A tryptophan on one of the target's helices stood out at this site, its broad ring flanked in sequence by acidic residues. The target was a SWIM-type domain-containing protein from a Thermoprotei archaeon, and the binder an 80-residue minibinder that met it with two helices.

Target sequence: MTNIISLSKRKRLRKAARMLIKDKIPFEVLSEIGISNDELWLLFDAIDYLKEKFPNKSASWYERSVYRFITKSVRKVGKNKWIVRGLRELDDYYDSYTVIFNEHKKKYYCDCFYTLYGQVRQRRVCSHIGSVIIYNQYEKQLKVIKE

Starting binder: SKEEEERQELIEFIKHLMKKTQEAKEKNERLTEEAKRKRDNTKSGELREYYQAFINFLKQLVKNAERNYELLKRKLKEAQ

The predicted pose of the binder on its target:
């Protein structure tokens, strides 16, 4: 359908992501991020969780992770598998990325680290993975509250 | 057992959420008082209306946190 976000909306949502990682309420654009008033604190808690899990990431990394979430770019497609939409404004090369969780190693993997030779080149945690972690924590909280 | 482990994990997660709900309430109460002071010190009618809308929103968040705390308290009793 229409997954394309206008330039002005992209700017407002980037500002909202910056506010959210600073623990500030982006009141003026709340309707655009599709989170009800009752659910906003769940997003703040999920962001705190991400920061606790990866405390040494840059502000930009947290902002990109949050931006991917509030633009609804994360979709769960299996028990341990998610699709993250590629976003040109974040310099993504592909239209989508696959994130998996390996239960044996207790680690997330994203295919953005593969090269043309099909090898994993880096072990760093990308903002695609960051957004999946926010998504999972947010959804886990919703499940407890709504069920 | 595995079922008992899952139940205990759920209990601890609910307790975590109850703590976070109280922290959210307290934060929003402080923000409400700050927004009231900003409203009262503003000359612009348009800006005063903005602060009043934000105050009303924050008050709703406080009520939501209170409701969520009570809901989580019931869920905690059910899990125990």
């Amino acid at each position: 359908m229409t997954n394309i976000i206008s330039l002005s909306k992209r700017k407002r949502l980037r500002k909202a992501a910056r506010m959210l990682i600073k623990d500030k309420i982006p009141f003026e654009v709340l309707s655009e991020i599709g989170i009800s008033n009752d659910e906003l604190w769940l997003l703040f808690d999920a962001i705190d969780y991400l920061k606790e899990k990866f405390p040494n990431k840059s502000a930009s990394w947290y902002e990109r992770s949050v931006y991917r979430f509030i633009t609804k770019s994360v979709r769960k497609v299996g028990k341990n598998k998610w699709i993250v939409r590629g976003l040109r404004e974040l310099d993504d090369y592909y239209d989508s990325y696959t994130v998996i969780f390996n239960e044996h190693k207790k680690k997330y993997y994203c295919d953005c680290f593969y090269t043309l030779y099909g090898q994993v080149r880096q072990r760093r945690v990308c903002s695609h993975i960051g957004s999946v972690i926010i998504y999972n924590q947010y959804e886990k909280q919703l499940k407890v509250i709504k069920e | 057992s595995k079922e008992e482990e899952e139940r205990q994990e759920l209990i601890e997660f609910i307790k975590h959420l109850m703590k976070k709900t109280q922290e959210a309430k307290e934060k929003n109460e402080r923000l409400t008082e700050e927004a009231k002071r900003k409203r009262d010190n503003t000359k612009s009618g348009e800006l005063r209306e903005y602060y009043q809308a934000f105050i009303n929103f924050l008050k709703q968040l406080v009520k939501n946190a209170e409701r969520n705390y009570e809901l989580l308290k019931r869920k905690l009793k059910e899990a125990q």

All structures and binding outcomes here are computational predictions, not measured results. Each mutant carried one substitution and was compared with the incumbent, the best design up to that point.

## Glutamine 22

The first mutant changed Q to L at position 22, on the binder's first helix, where the glutamine made no steady contact with the target. It ranked about the same, so the starting design stayed. The leucine found no partner either, though binder K20 picked up contact with the target's tryptophan, W41.

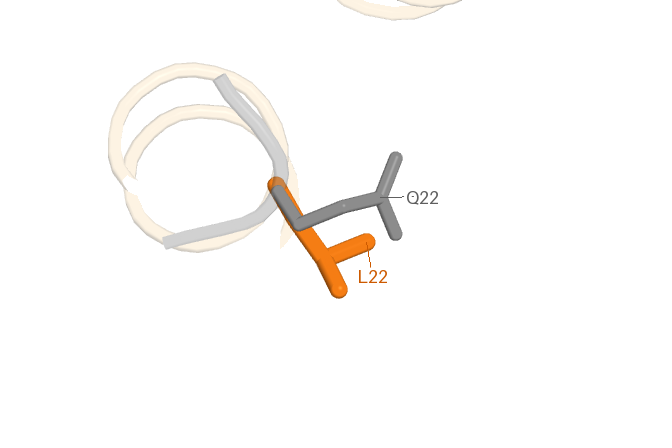
Q to L at position 22, with no target residue close enough to draw; close-ups show the old side chain in gray, the new in orange and target residues in blue. Dashes in these pictures mark polar contacts in a single prediction; some don't hold up in repeat predictions, and the text doesn't count them.

## Phenylalanine 13

On the same helix, F13 rested against target K140, Q141 and V144. Changing F to Y at position 13 left the modelled interface about as good as before, and was not kept. Tyrosine held K140 and V144 but lost Q141, while binder T21 gained contact with W41. The extra hydroxyl seemed merely tolerated.

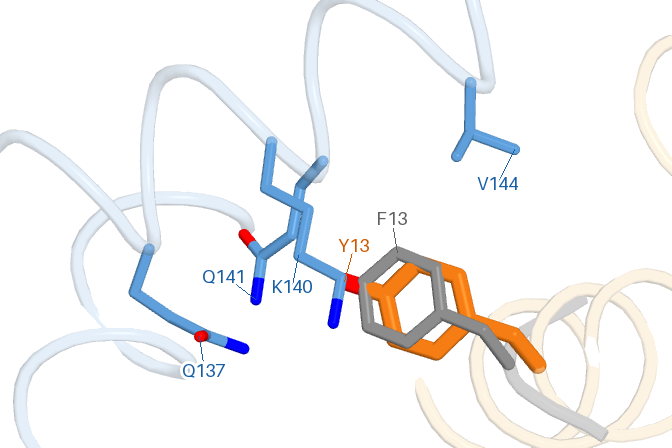
F to Y at position 13, with target Q137, K140, Q141 and V144.

## Phenylalanine 57

Next came F to L at position 57, on the second helix, where the phenylalanine ring lay against target I25, F27, L30 and N37. The mutant ranked far worse, and the model could not place it confidently. Leucine is hydrophobic too, but probably lacked the breadth to cover this largely nonpolar patch.

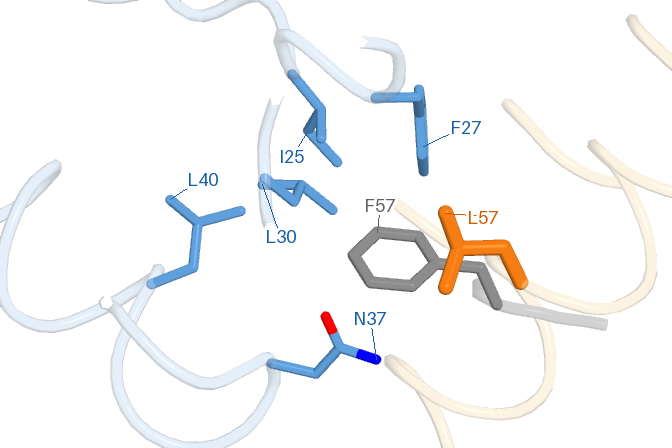
F to L at position 57, with target I25, F27, L30, N37 and L40.

## Leucine 71

Binder L71, further along that helix, leaned on target I145. Substituting L to Y at position 71 was expected to reduce affinity sharply. No reliable pose emerged, perhaps because the longer, rigid ring did not fit where leucine had.

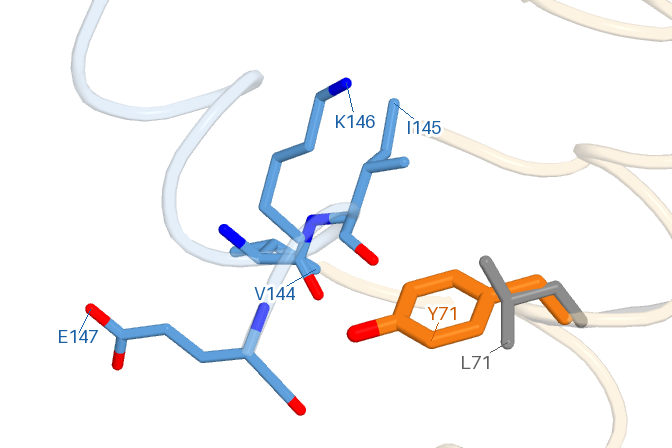
L to Y at position 71, laid onto the earlier design's pose, with target V144, I145, K146 and E147.

## Histidine 16

This mutant changed H to G at position 16, where the first helix's histidine only grazed target D45. The modelled interface deteriorated badly, leaving no dependable pose. So faint a contact hardly explains the loss; glycine's flexibility may have destabilized the helix.

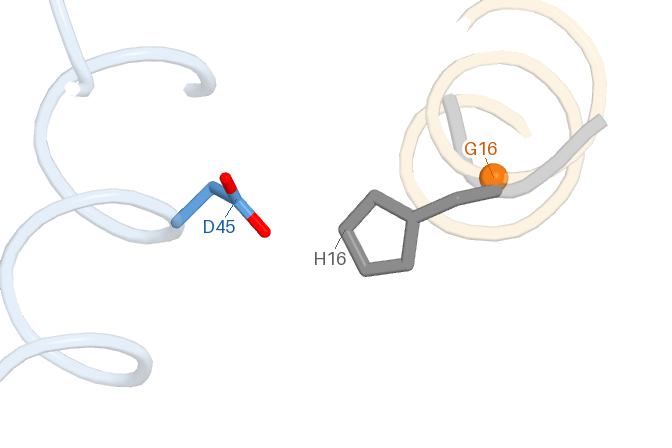
H to G at position 16, with target D45.

## Glutamate 78

Near the end of the second helix, E78 had no lasting target contact. With E to A at position 78, the design ranked better and became the incumbent. Alanine made no steady contact either, but binder H16 now settled against D45, and K20 against W41. The effect was presumably indirect, perhaps from alanine's preference for helices or the removal of a negative charge.

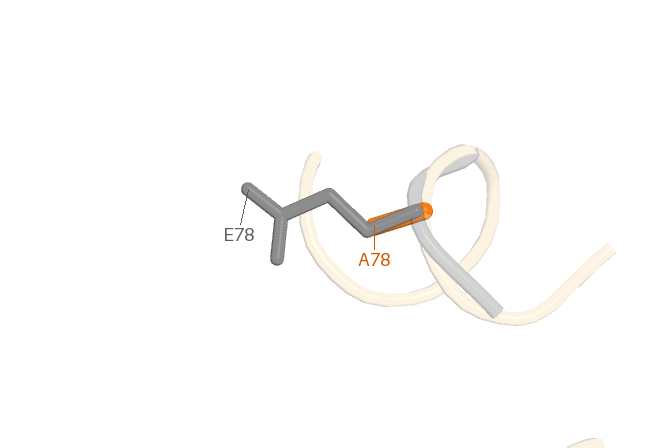
E to A at position 78, with no target residue close enough to draw.

## Position 57 again

The new incumbent still had F57 against target I25, F27, L30 and N37. Changing F to I at position 57 was expected to hurt greatly, and the binder's placement became uncertain. Like leucine, isoleucine offered less surface and no flat ring to set against F27, which may explain the loss.

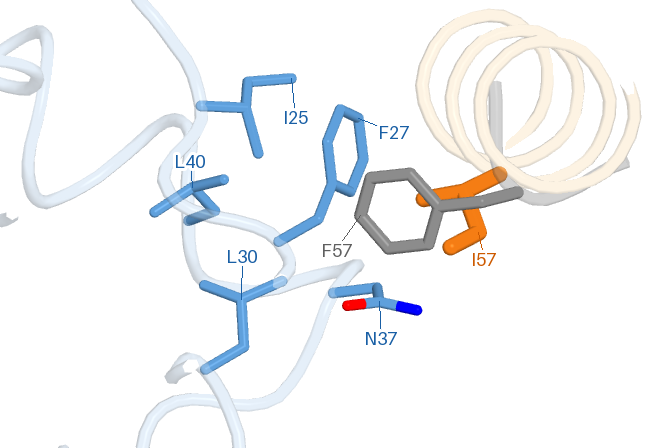
F to I at position 57, with target I25, F27, L30, N37 and L40.

## Leucine 61

One helical turn away, binder L61 sat against target N37. The substitution L to R at position 61 ranked far worse and gave no trustworthy pose. A long, charged side chain was probably hard to accommodate so near the hydrophobic patch.

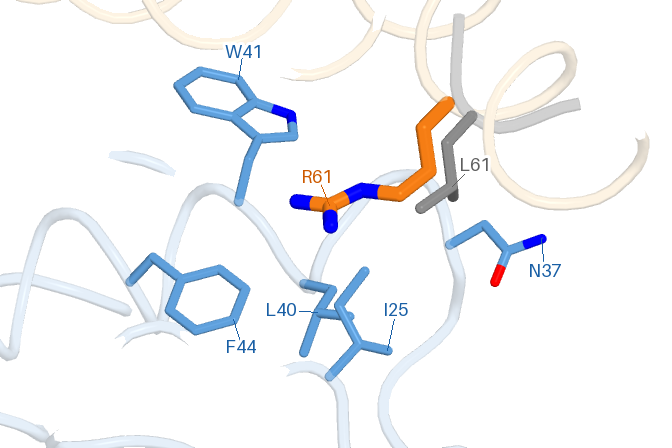
L to R at position 61, with target I25, N37, L40, W41 and F44.

## Methionine at 57

Another mutant changed F to M at position 57, again replacing the ring that touched target I25, F27, L30 and N37. The modelled interface deteriorated severely, with no convincing pose. Even a flexible nonpolar chain did not stand in for phenylalanine, suggesting that the ring's size and shape mattered.

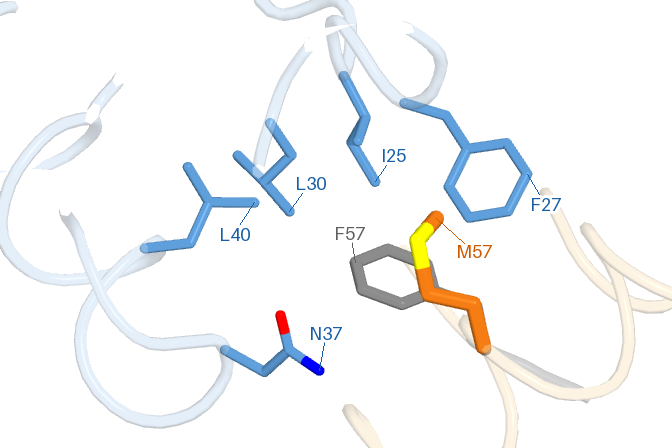
F to M at position 57, laid onto the earlier design's pose, with target I25, F27, L30, N37 and L40.

## Asparagine 68

On the second helix, N68 just brushed target D38 and W41. Changing N to H at position 68 was expected to enhance affinity, and this mutant took over as incumbent. Histidine pressed against both residues and hydrogen-bonded to W41. Binder T21 also gained contact with W41, while H16 lost its packing on D45. A compact ring with polar nitrogens likely suited this meeting of aromatic and acidic groups.

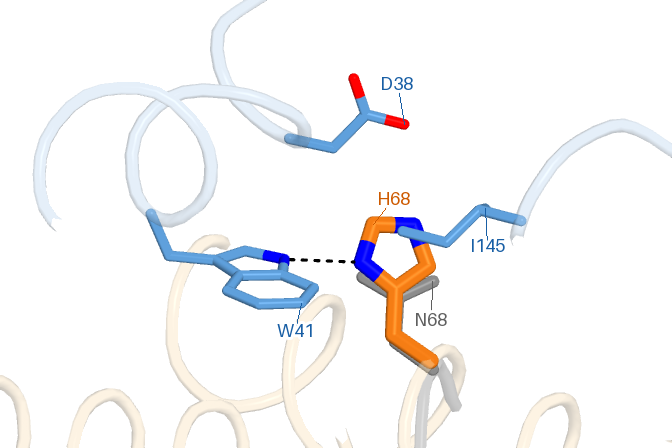
N to H at position 68, with target D38, W41 and I145.

## Phenylalanine 54

Binder F54 lay against target F27. After F to Y at position 54, the ranking was essentially unchanged and the incumbent stayed. Tyrosine kept the F27 contact, as a similar ring might. Elsewhere, binder L31 reached I25, H68 reached I145, and N64 hydrogen-bonded to the backbone of D38, all without a clear gain.

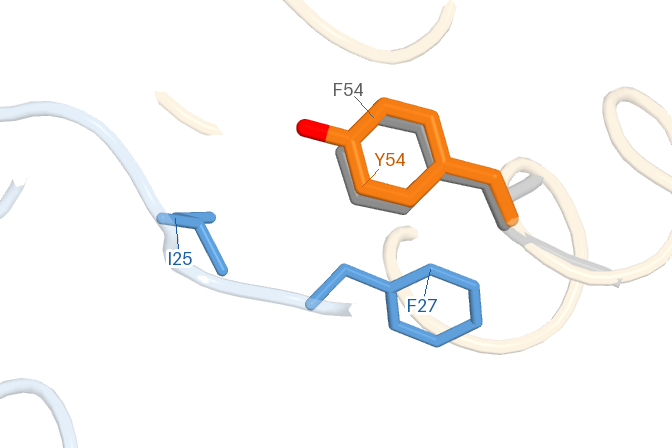
F to Y at position 54, with target I25 and F27.

## Tyrosine 50

A turn earlier, binder Y50 covered target F27 and E28. Substituting Y to D at position 50 was expected to hurt considerably, and the model found no secure pose. The likely cost was twofold: F27 lost an aromatic partner, and a negative charge arrived near E28.

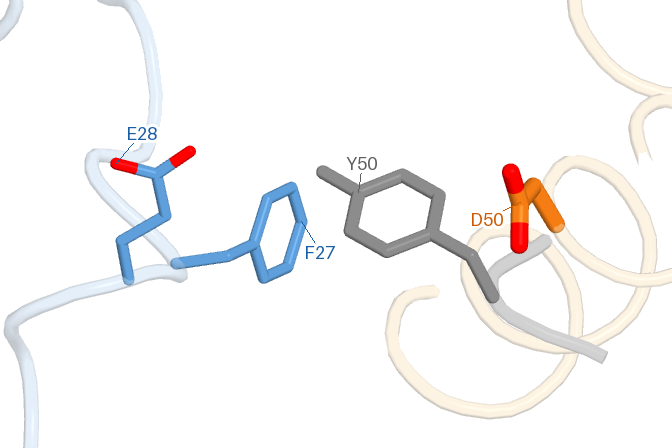
Y to D at position 50, with target F27 and E28.

## Lysine 27

The first helix's K27 lay along target D23, forming a salt bridge with it and a hydrogen bond to its backbone. With K to Q at position 27, the design ranked far worse and could not be placed reliably. Glutamine is shorter and neutral, so losing the charge pairing was a plausible cause.

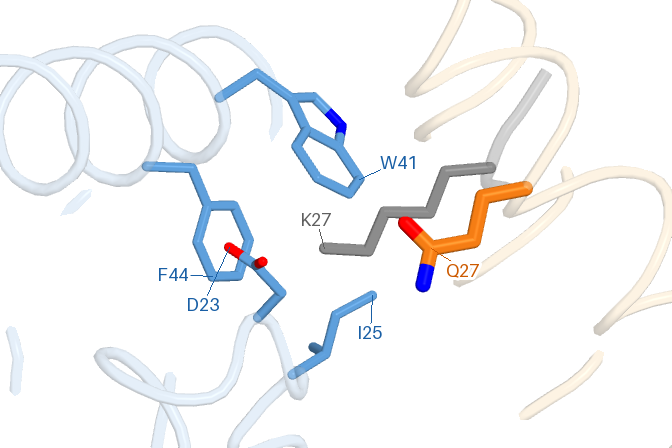
K to Q at position 27, with target D23, I25, W41 and F44.

## Alanine 24

This mutant changed A to L at position 24, where the first helix's alanine nestled against target W41. The modelled interface deteriorated sharply, and the pose was left in doubt. The helix probably passed too close to the tryptophan to admit a leucine.

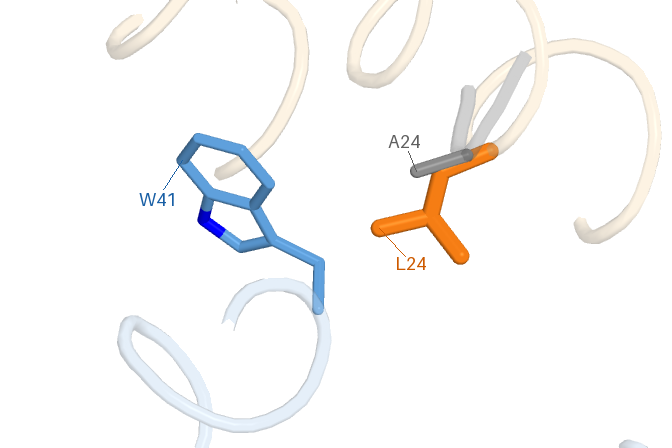
A to L at position 24, with target W41.

## Histidine 68

The incumbent's H68 touched target D38 and W41 and hydrogen-bonded to the latter. Changing H to K at position 68 was expected to reduce affinity greatly. Lysine lay against W41 and I145 but lost the hydrogen bond and, despite its positive charge, the D38 contact. Binder K20 and T21 also came off W41, suggesting that the long chain disturbed the surrounding fit.

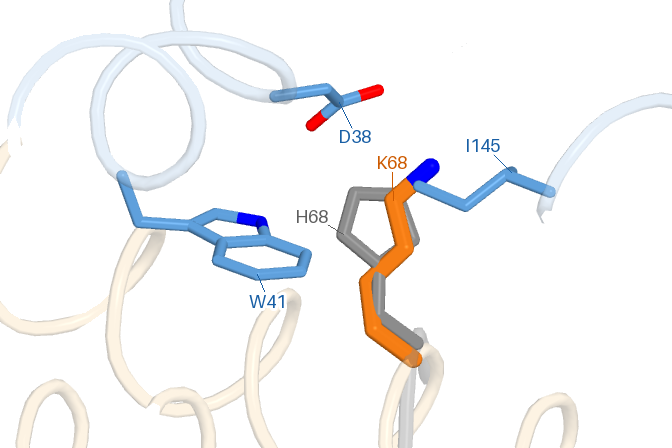
H to K at position 68, with target D38, W41 and I145.

## Threonine at 68

Next was H to T at position 68, again replacing the histidine that met target D38 and hydrogen-bonded to W41. The mutant ranked worse. Threonine only skimmed W41 and I145; like the original asparagine, it seemed too small to fill the space.

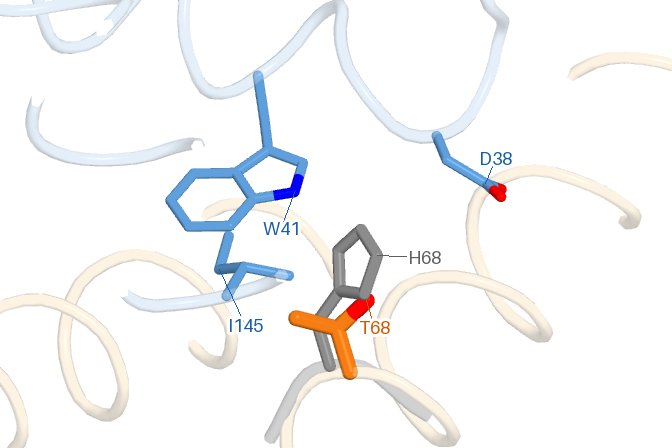
H to T at position 68, with target D38, W41 and I145.

## Threonine 21

On the first helix, T21 rested on target W41. With T to V at position 21, the modelled interface improved, making this the new incumbent. Valine kept the same contact. It has nearly threonine's shape, with a methyl replacing the hydroxyl, and probably offered the ring a more hydrophobic surface without crowding it.

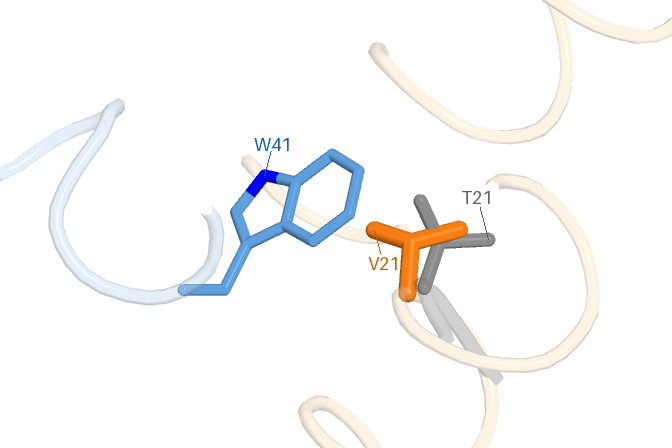
T to V at position 21, with target W41.

## Valine 21

Changing V to I at position 21 added one carbon to the side chain touching target W41. This was expected to hurt badly. Isoleucine still reached W41, but binder K20, A24 and H68 all lost their packing against it. The extra bulk apparently held these neighbours away from the ring.

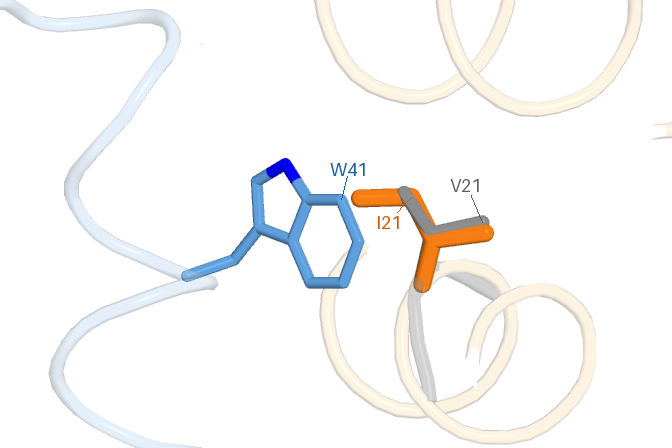
V to I at position 21, with target W41.

## Glutamate 5

Near the binder's N-terminus, E5 had no steady target partner. Substituting E to K at position 5 was expected to make little difference, and the incumbent stayed. Lysine made no lasting contact either, so the charge there seemed unimportant.

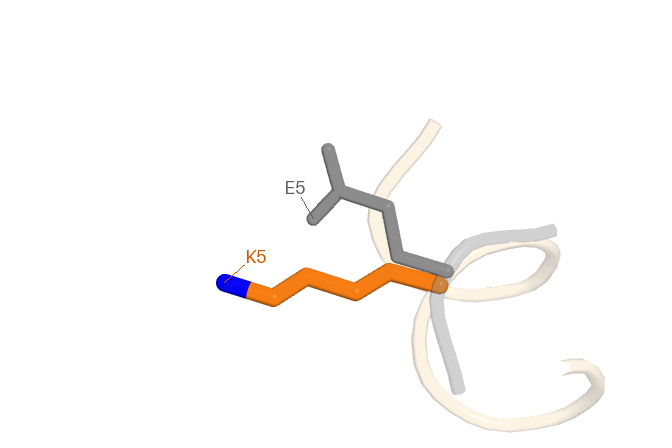
E to K at position 5, with no target residue close enough to draw.

## The final design

The best design carried E to A at position 78, N to H at position 68 and T to V at position 21. It ranked far better than the start, with a confidently predicted interface.

Final binder: SKEEEERQELIEFIKHLMKKVQEAKEKNERLTEEAKRKRDNTKSGELREYYQAFINFLKQLVKNAERHYELLKRKLKAAQ

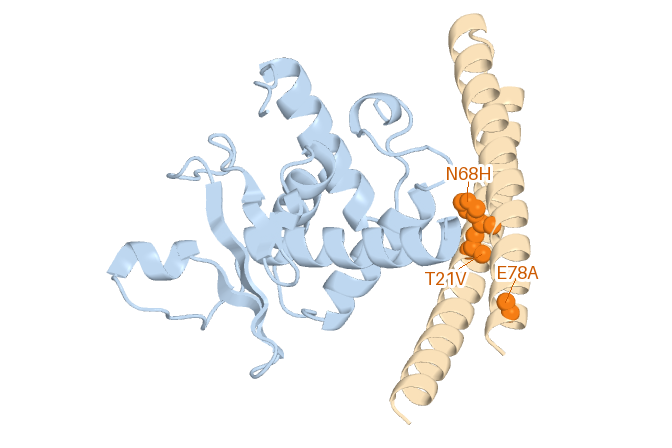
The whole final complex, with the target in pale blue, the binder in pale orange and side chains that differ from the start as orange spheres.

## What this target wanted

The predictions favored a close fit around target W41, which was surrounded by binder L17, K20, V21, A24 and H68. That meant a small side chain at 24, a nonpolar one no larger than valine at 21, and histidine's hydrogen-bonding ring at 68.

Around target F27, they favored aromatic rings: tyrosine at binder position 50, phenylalanine or tyrosine at 54, and phenylalanine at 57, with leucine nearby at 61. At the target's C-terminal helix, either phenylalanine or tyrosine served at 13, and leucine suited 71.

Positive side chains met the target's aspartates. Binder K27 paired with D23 and ranked far above glutamine at that position. K20 paired with D48 and R67 with D38 in the final model, though neither was varied. Away from the contacts, alanine was preferred to glutamate at 78.

The predictions argued against extra bulk at 21, 24 or 71, aliphatic replacements at 57, aspartate at 50, arginine at 61, lysine or threonine at 68, and glycine at 16.